The target was a reverse transcriptase zinc-binding domain-containing protein from Rhizopus, possibly a single domain of it: MPAAFLDACCPICRVNEDTLEHFLYQCPVKLVVWRTSWSRFTNPTEFNVDRVQNALFCLKFPPKVSSSSQGPPSTIIGHTLMGIWRAHWAFIFDSVPFHPDLVSKSVSLMITTTHKENLLLSGCSPVPLPHIQP

The starting design was a 70-residue minibinder: QSFKELLKELEKAAPEQLALMDELDRDYEEMEKRFKERGMSSKDLELFKKAFKFMRNVFEEFLKLLQQQQ

Co-folded model of the target and the binder:
Amino acid sequence: MPAAFLDACCPICRVNEDTLEHFLYQCPVKLVVWRTSWSRFTNPTEFNVDRVQNALFCLKFPPKVSSSSQGPPSTIIGHTLMGIWRAHWAFIFDSVPFHPDLVSKSVSLMITTTHKENLLLSGCSPVPLPHIQP
Amino acid sequence: QSFKELLKELEKAAPEQLALMDELDRDYEEMEKRFKERGMSSKDLELFKKAFKFMRNVFEEFLKLLQQQQ
Repeated sequence: MPAAFLDACCPICRVNEDTLEHFLYQCPVKLVVWRTSWSRFTNPTEFNVDRVQNALFCLKFPPKVSSSSQGPPSTIIGHTLMGIWRAHWAFIFDSVPFHPDLVSKSVSLMITTTHKENLLLSGCSPVPLPHIQP
Repeated sequence: QSFKELLKELEKAAPEQLALMDELDRDYEEMEKRFKERGMSSKDLELFKKAFKFMRNVFEEFLKLLQQQQ
């Protein structure tokens, strides 16, 4: 393969060019992480790549299902972006394989841990609350 | 209203979002040093900076949405 073509491909999926949109959500491996995170606030059978695009570029979120308790969509999406960002660069810098199931578990832990730590730092009660849209 | 008072109001309304923005900024600074030390490809550095700028903007827009819900 030409070196220029290899330099253009996403190093994780090795199929498509690693554009901004591919880096963020179009990579098939990263879409697995998004599907898992999406299930925290909407019906997973309605997941598709366009839903992620609408959230990131248009700030259009799907309706929250009443059983969702993990926080506002913006917070869940933010942690998912951070998890993907960190896992991508760990793959590049430290040769840590990008495993979507492990990334998804890490995102879940970050949501829980960060929320509790921020409440303690702000002087709010540490009593865990289900996320509630204010 | 002073900036300090506004920051206190934002910290009450969106503490997780402010924490995410702070974490992203810290990650960017740490990783930028690693890029410079390793001499990574200009393509990776370009994507790194482009992704950071986009994610930072998204987090700012999410903060605005949470403010509007107050």

The binder laid two helices across a largely helical site. Target Leu20, Phe23, Leu24, Leu56, Phe57, Met82, Trp85, Trp89 and Phe93 formed a hydrophobic surface, with polar partners available at Asp7, His79, Arg86, Asp94 and Asn118. Nothing was measured; all structures and effects on binding were computed.

The first candidate, E16Q+L20Q+M31G+D44R, was predicted to bind more strongly than the starting design. Binder Gln16 left target Thr75 for Thr114 and hydrogen-bonded to Asn118, while Gln20 added hydrogen bonds to target His79 and the Gly78 backbone, which leucine's side chain could not make. Binder Arg44 reached target Leu6, Pro11 and Ile92, where aspartate had offered little contact. These gains plausibly outweighed the lost packing of binder Met31 against target aromatics, and the candidate became the parent sequence.

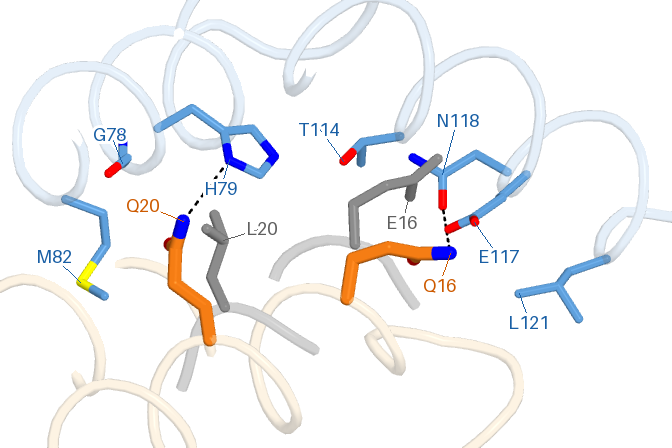
E16Q+L20Q near target Gly78, His79, Thr114 and Asn118, with old side chains gray, new ones orange and target residues blue. Dashes in these pictures mark polar contacts in a single prediction; a bond that most other predictions lack is treated as absent in the text.

Q16H+R34K+R44E+L47G was a predicted loss for binding. Binder His16 lacked the hydrogen bond to target Asn118, Glu44 surrendered nearly all of arginine's contacts, and Gly47 had no side chain to cover target Asp18 and Phe23. Binder Lys34 preserved the salt bridge to target Asp94, making it the least likely cause.

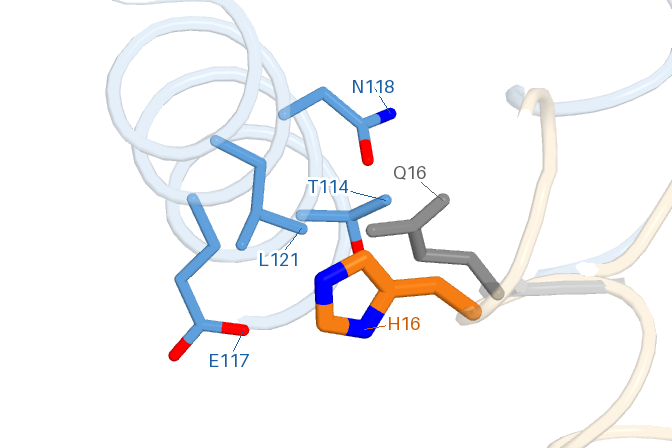
Q16H beside target Thr114 and Asn118.

The modelled affinity of K12N+P15R+K50E came out ahead of the parent sequence. Local contacts did not explain this: binder Asn12 only grazed the target, Arg15 found no lasting partner, and Glu50 lay against target Leu20 as lysine had. Elsewhere, binder Lys8 met target Ser122, and hydrogen bonds formed to target Asn118 and Ile92, suggesting a subtle reseating. All three substitutions entered the parent sequence.

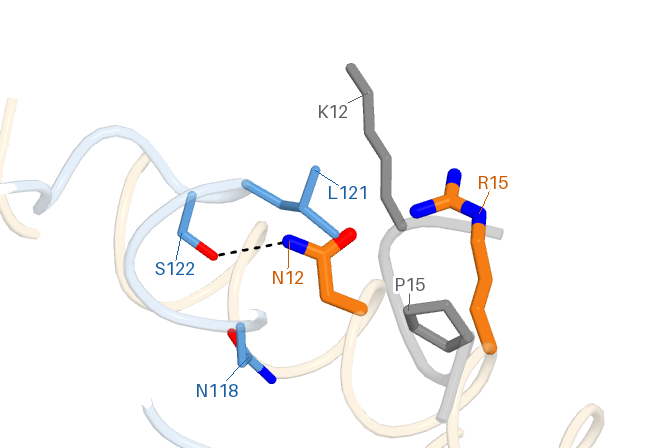
K12N+P15R with target Asn118, Leu121 and Ser122.

In E23D+E50Y+F54M, predicted binding was far weaker than in the parent sequence, and no reliable pose emerged. Binder Glu23 had paired with target Arg86, and Phe54 had rested among target Leu20, Leu24, Leu56 and Phe57. Shortening the acid or removing the ring may have been responsible.

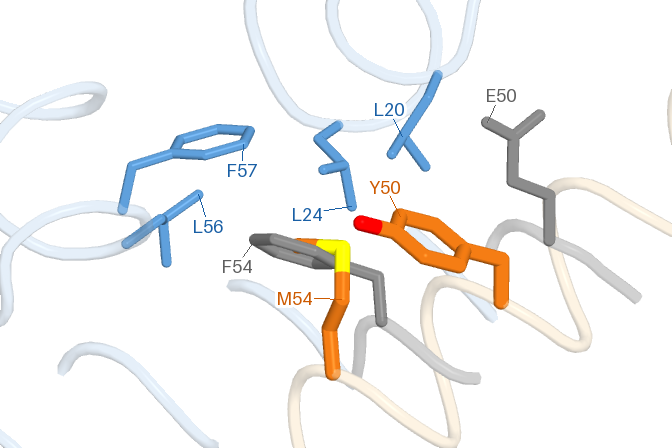
E50Y+F54M laid onto the parent pose, with target Leu20, Leu24, Leu56 and Phe57.

E5V+F48I+F54Y was a large computed loss, leaving the binder's placement uncertain. Isoleucine replaced the binder ring that had lain against target Trp85 and Trp89, while Tyr54 would have brought a hydroxyl into a nonpolar patch. Either could have been costly.

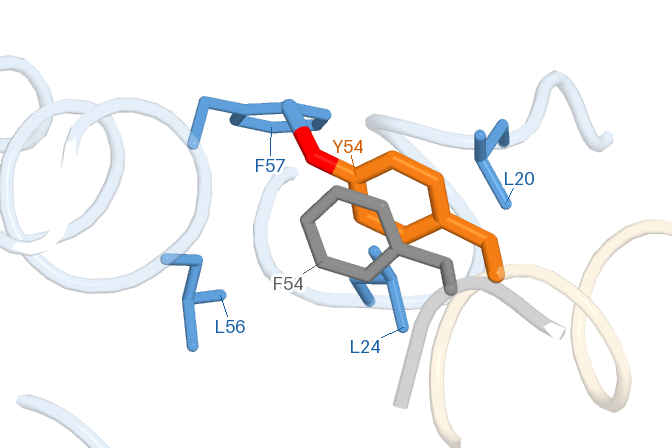
F54Y among target Leu20, Leu24, Leu56 and Phe57.

In predicted affinity, E5D+S41D+F52Y+F54I fell far behind. Binder Ile54 retained target Leu56 and Phe57 but lost Leu20 and Leu24, apparently too small to span the patch. Binder Asp41 lost serine's hydrogen bond to target Asp7, perhaps through charge repulsion, and Tyr52 scarcely reached target Trp85.

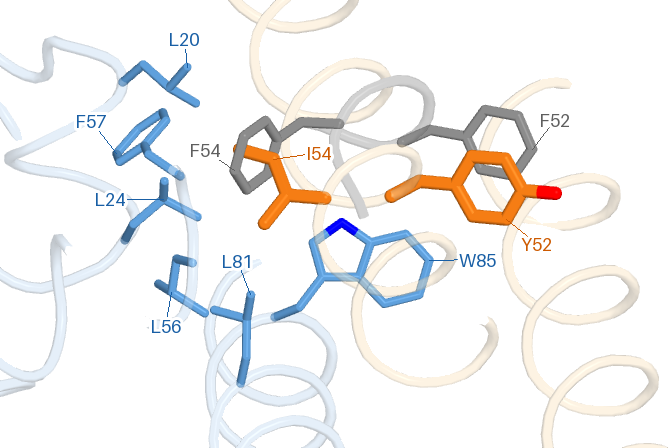
F52Y+F54I with target Leu20, Leu24, Leu56, Phe57 and Trp85.

Q20F+F35A+R38Q+L66Y was expected to bind about as strongly as the parent sequence, which was retained. Binder Phe20 traded hydrogen bonds for broader packing over target Thr75, Gly78, His79 and Met82, and Tyr66 hydrogen-bonded to target Ser74. Binder Ala35 no longer reached target Trp89, so gains and losses may have cancelled.

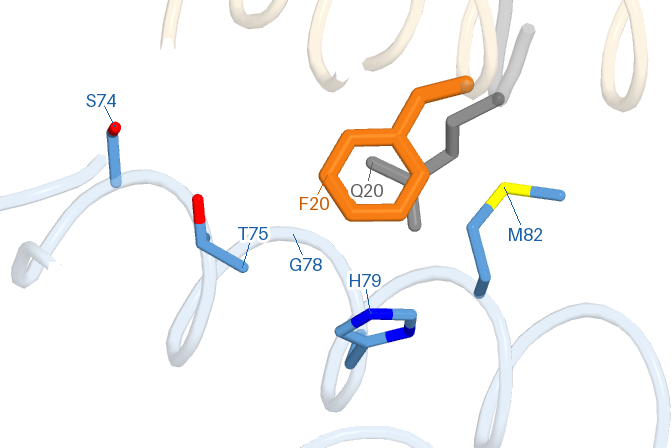
Q20F beside target Thr75, Gly78, His79 and Met82.

E23D+F48L+F62N was a heavy loss for modelled binding. Binder Asp23 lost the salt bridge to target Arg86, and Asn62 offered only a hydrogen bond to target Ser74, where phenylalanine had also covered Leu59, Phe61 and Ile77. Binder Leu48 still met target Trp85 and Trp89, which cast more suspicion on the other substitutions.

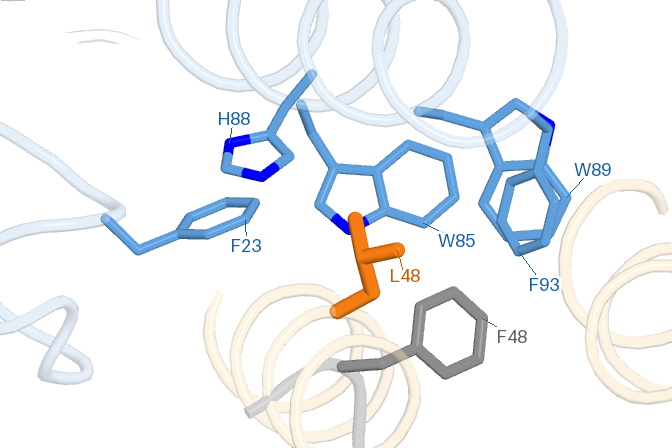
F48L among target Phe23, Trp85, Trp89 and Phe93.

The computed affinity of L47M+A51H+F62H came out far behind. Binder His62 lost target Phe61 and Ser74, and Met47 lost target Phe23. Binder His51 gained contacts with target His88 and Trp89, but a bulky polar ring in alanine's place may have disturbed the fit, since binder Asp27 lost its hydrogen bond to target Trp85.

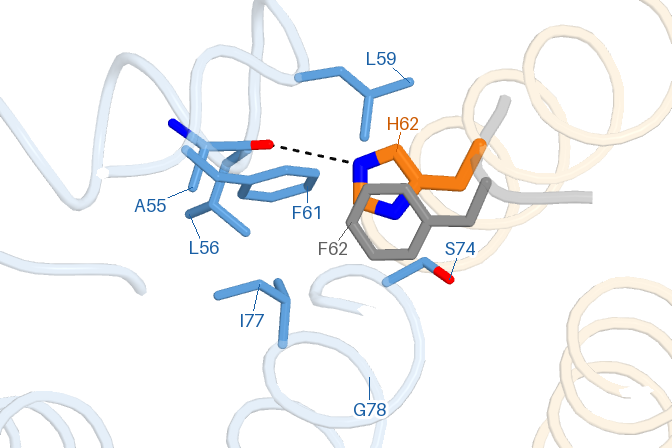
F62H with target Ala55, Leu59, Phe61 and Ile77.

With K8W+K43A+R44H, the predicted association was much weaker. Binder Ala43 released target Asp7, His44 lost arginine's packing against target Pro11 and Ile92, and Trp8 lost target Ser122. The pose shifted, suggesting that the long basic side chains had helped to position the binder.

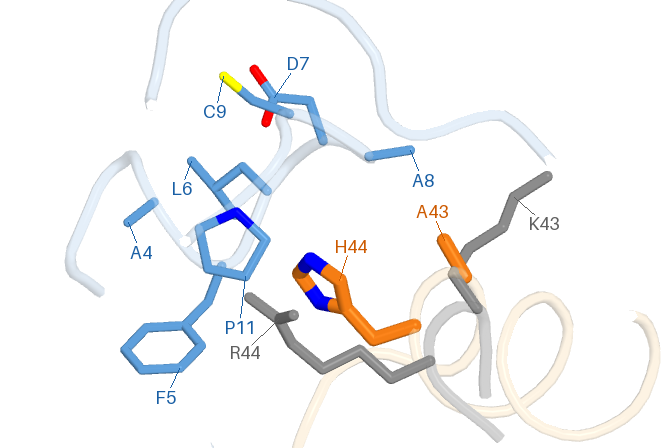
K43A+R44H near target Asp7, Ala8, Cys9 and Pro11.

Q16E+E50K+F62K+L63A counted as a loss for predicted binding. Binder Lys62 kept target Phe61 and Ser74 but not Leu59 or Ile77, consistent with a charged chain poorly replacing a hydrophobic ring. Binder Glu16 hydrogen-bonded to target His79 instead of Thr114 and Asn118, while contacts at binder positions 50 and 63 were unchanged.

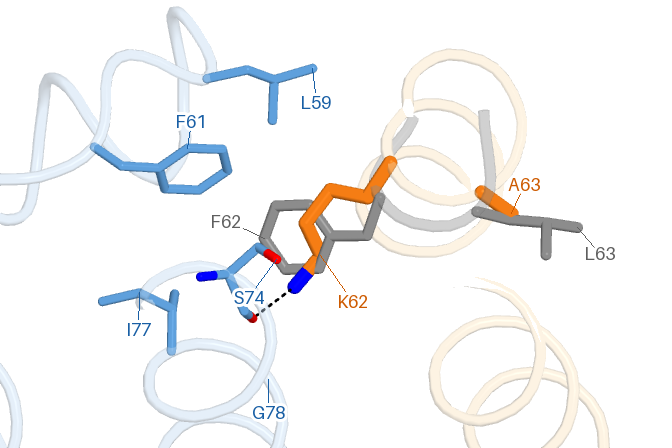
F62K+L63A with target Leu59, Phe61, Ser74 and Ile77.

The expected affinity of E23I+F48K+F54L trailed the parent sequence by a wide margin. Without a trustworthy pose, the causes could only be inferred: the binder had lost an acid facing target Arg86, acquired a charge beside target Trp85 and Trp89, and given up its Phe54 ring.

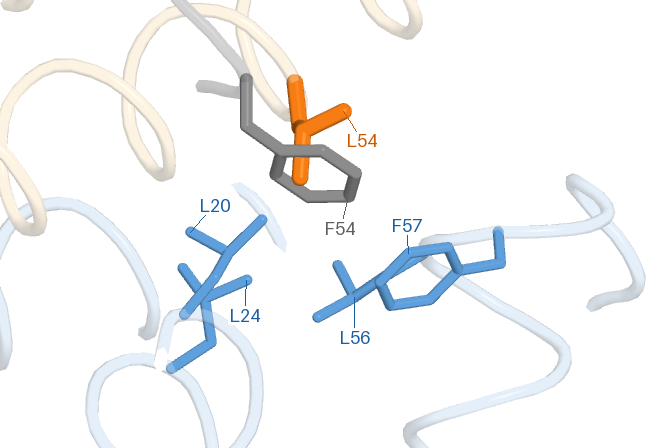
F54L laid onto the parent pose, with target Leu20, Leu24, Leu56 and Phe57.

R34N+K43M+L47A+F48Y was modelled as binding far more weakly, and could not be placed with confidence. Binder Asn34 could not form arginine's salt bridge to target Asp94, Ala47 offered less bulk to target Phe23, and Tyr48 added a hydroxyl near the target tryptophans. Their contributions could not be separated.

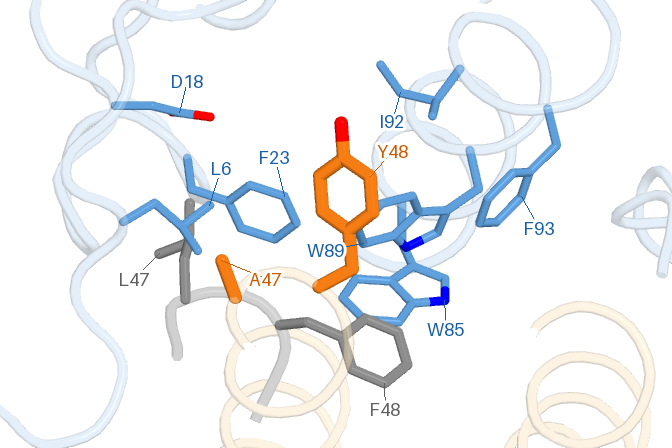
L47A+F48Y with target Asp18, Phe23, Trp85 and Trp89.

E11R+E23D+F48L+F62N was a computed loss for binding. Binder Asp23 kept the salt bridge to target Arg86 and Leu48 kept both tryptophan contacts, but Asn62 merely brushed target Phe61 and Ser74, pointing to the missing ring. The loss was smaller than for the same candidate without E11R, although binder Arg11 made no stable contact to explain the difference.

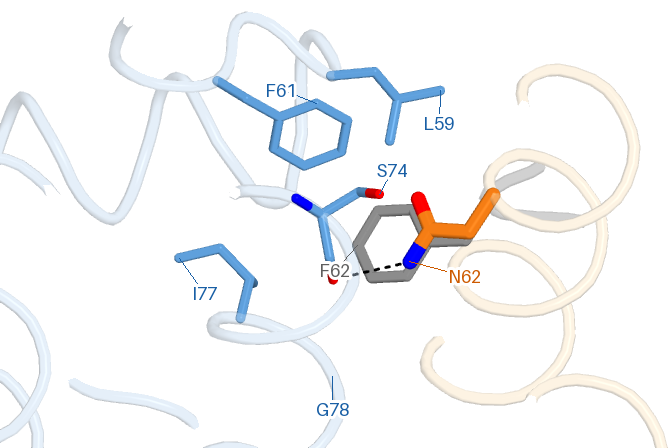
F62N beside target Leu59, Phe61, Ser74 and Ile77.

The predicted affinity of Q16Y+E23M+G31S+L65I came out behind. Neutral binder Met23 forfeited the salt bridge to target Arg86. Binder Tyr16 hydrogen-bonded to target His79 rather than Thr114 and Asn118, while binder Gln20 lost its own hydrogen bonds. Added packing from binder Ser31 and Ile65 apparently did not compensate.

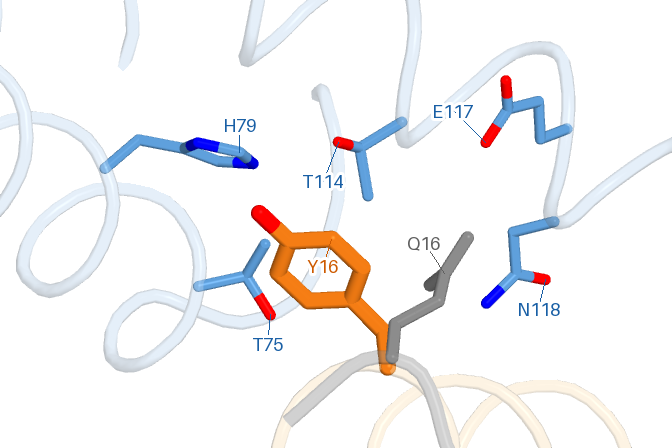
Q16Y near target Thr75, His79, Thr114 and Asn118.

In E5D+E9M+R44N, computed binding was far weaker and the binder moved. Its Asn44 hydrogen-bonded to the backbone of target Cys9 but lost arginine's packing against Pro11 and Ile92. Binder Asp5 and Met9 also released target Cys124 and Asn118, respectively, so both ends of the interface may have loosened.

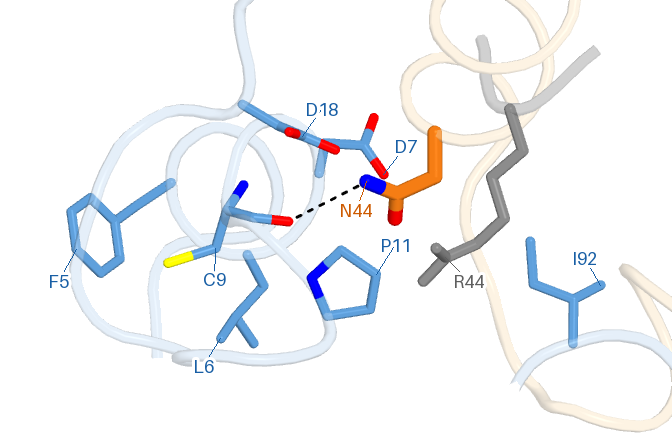
R44N with target Cys9, Pro11 and Ile92.

R34F+S41R+E50R+A51V was a large predicted loss and yielded no dependable pose. Binder Ala51 had sat against target Phe23 and Trp85, where branched valine may not have fitted. The candidate also replaced the binder side chains that had bonded to target Asp94 and Asp7.

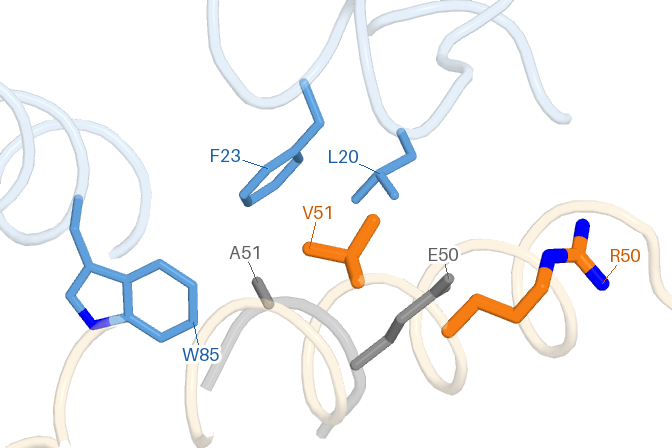
E50R+A51V with target Leu20, Phe23 and Trp85.

The best design overall, with a confidently predicted interface, combined E16Q+L20Q+M31G+D44R with K12N+P15R+K50E: QSFKELLKELENAARQQLAQMDELDRDYEEGEKRFKERGMSSKRLELFKEAFKFMRNVFEEFLKLLQQQQ

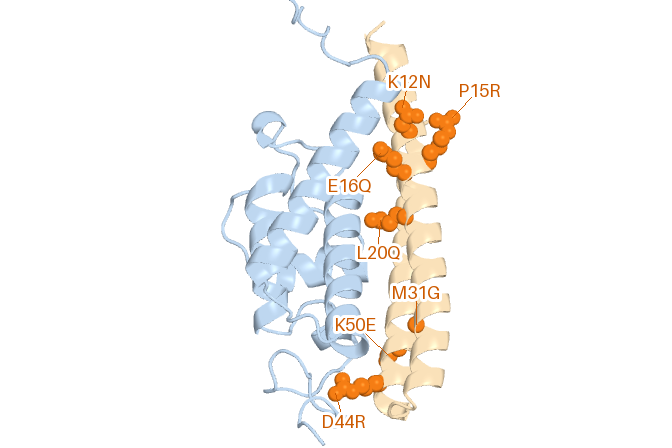
The final complex, with the target pale blue, the binder pale orange and side chains that differ from the start as orange spheres.

Because substitutions were made in groups, the preferences at single positions remained inferences. The predictions favored a hydrophobic second binder helix, with Phe48 against target Trp85 and Trp89, Phe54 spanning target Leu20, Leu24, Leu56 and Phe57, and Phe62 covering target Leu59, Phe61 and Ile77. Binder Leu47, a small Ala51 and the never-varied Met55 completed this face.

Around it, the predictions favored binder Gln16 near target Asn118, Glu23 opposite target Arg86, a basic residue at position 34 opposite target Asp94, and a long Arg44 reaching target Pro11 and Ile92. Binder position 20 appeared to accept either hydrogen bonding or aromatic packing. The changes to avoid were those recurring in candidates with weaker predicted binding: replacing binder Phe48, Phe54 or Phe62, even conservatively, enlarging Ala51, or giving up Gln16, Glu23 or Arg44.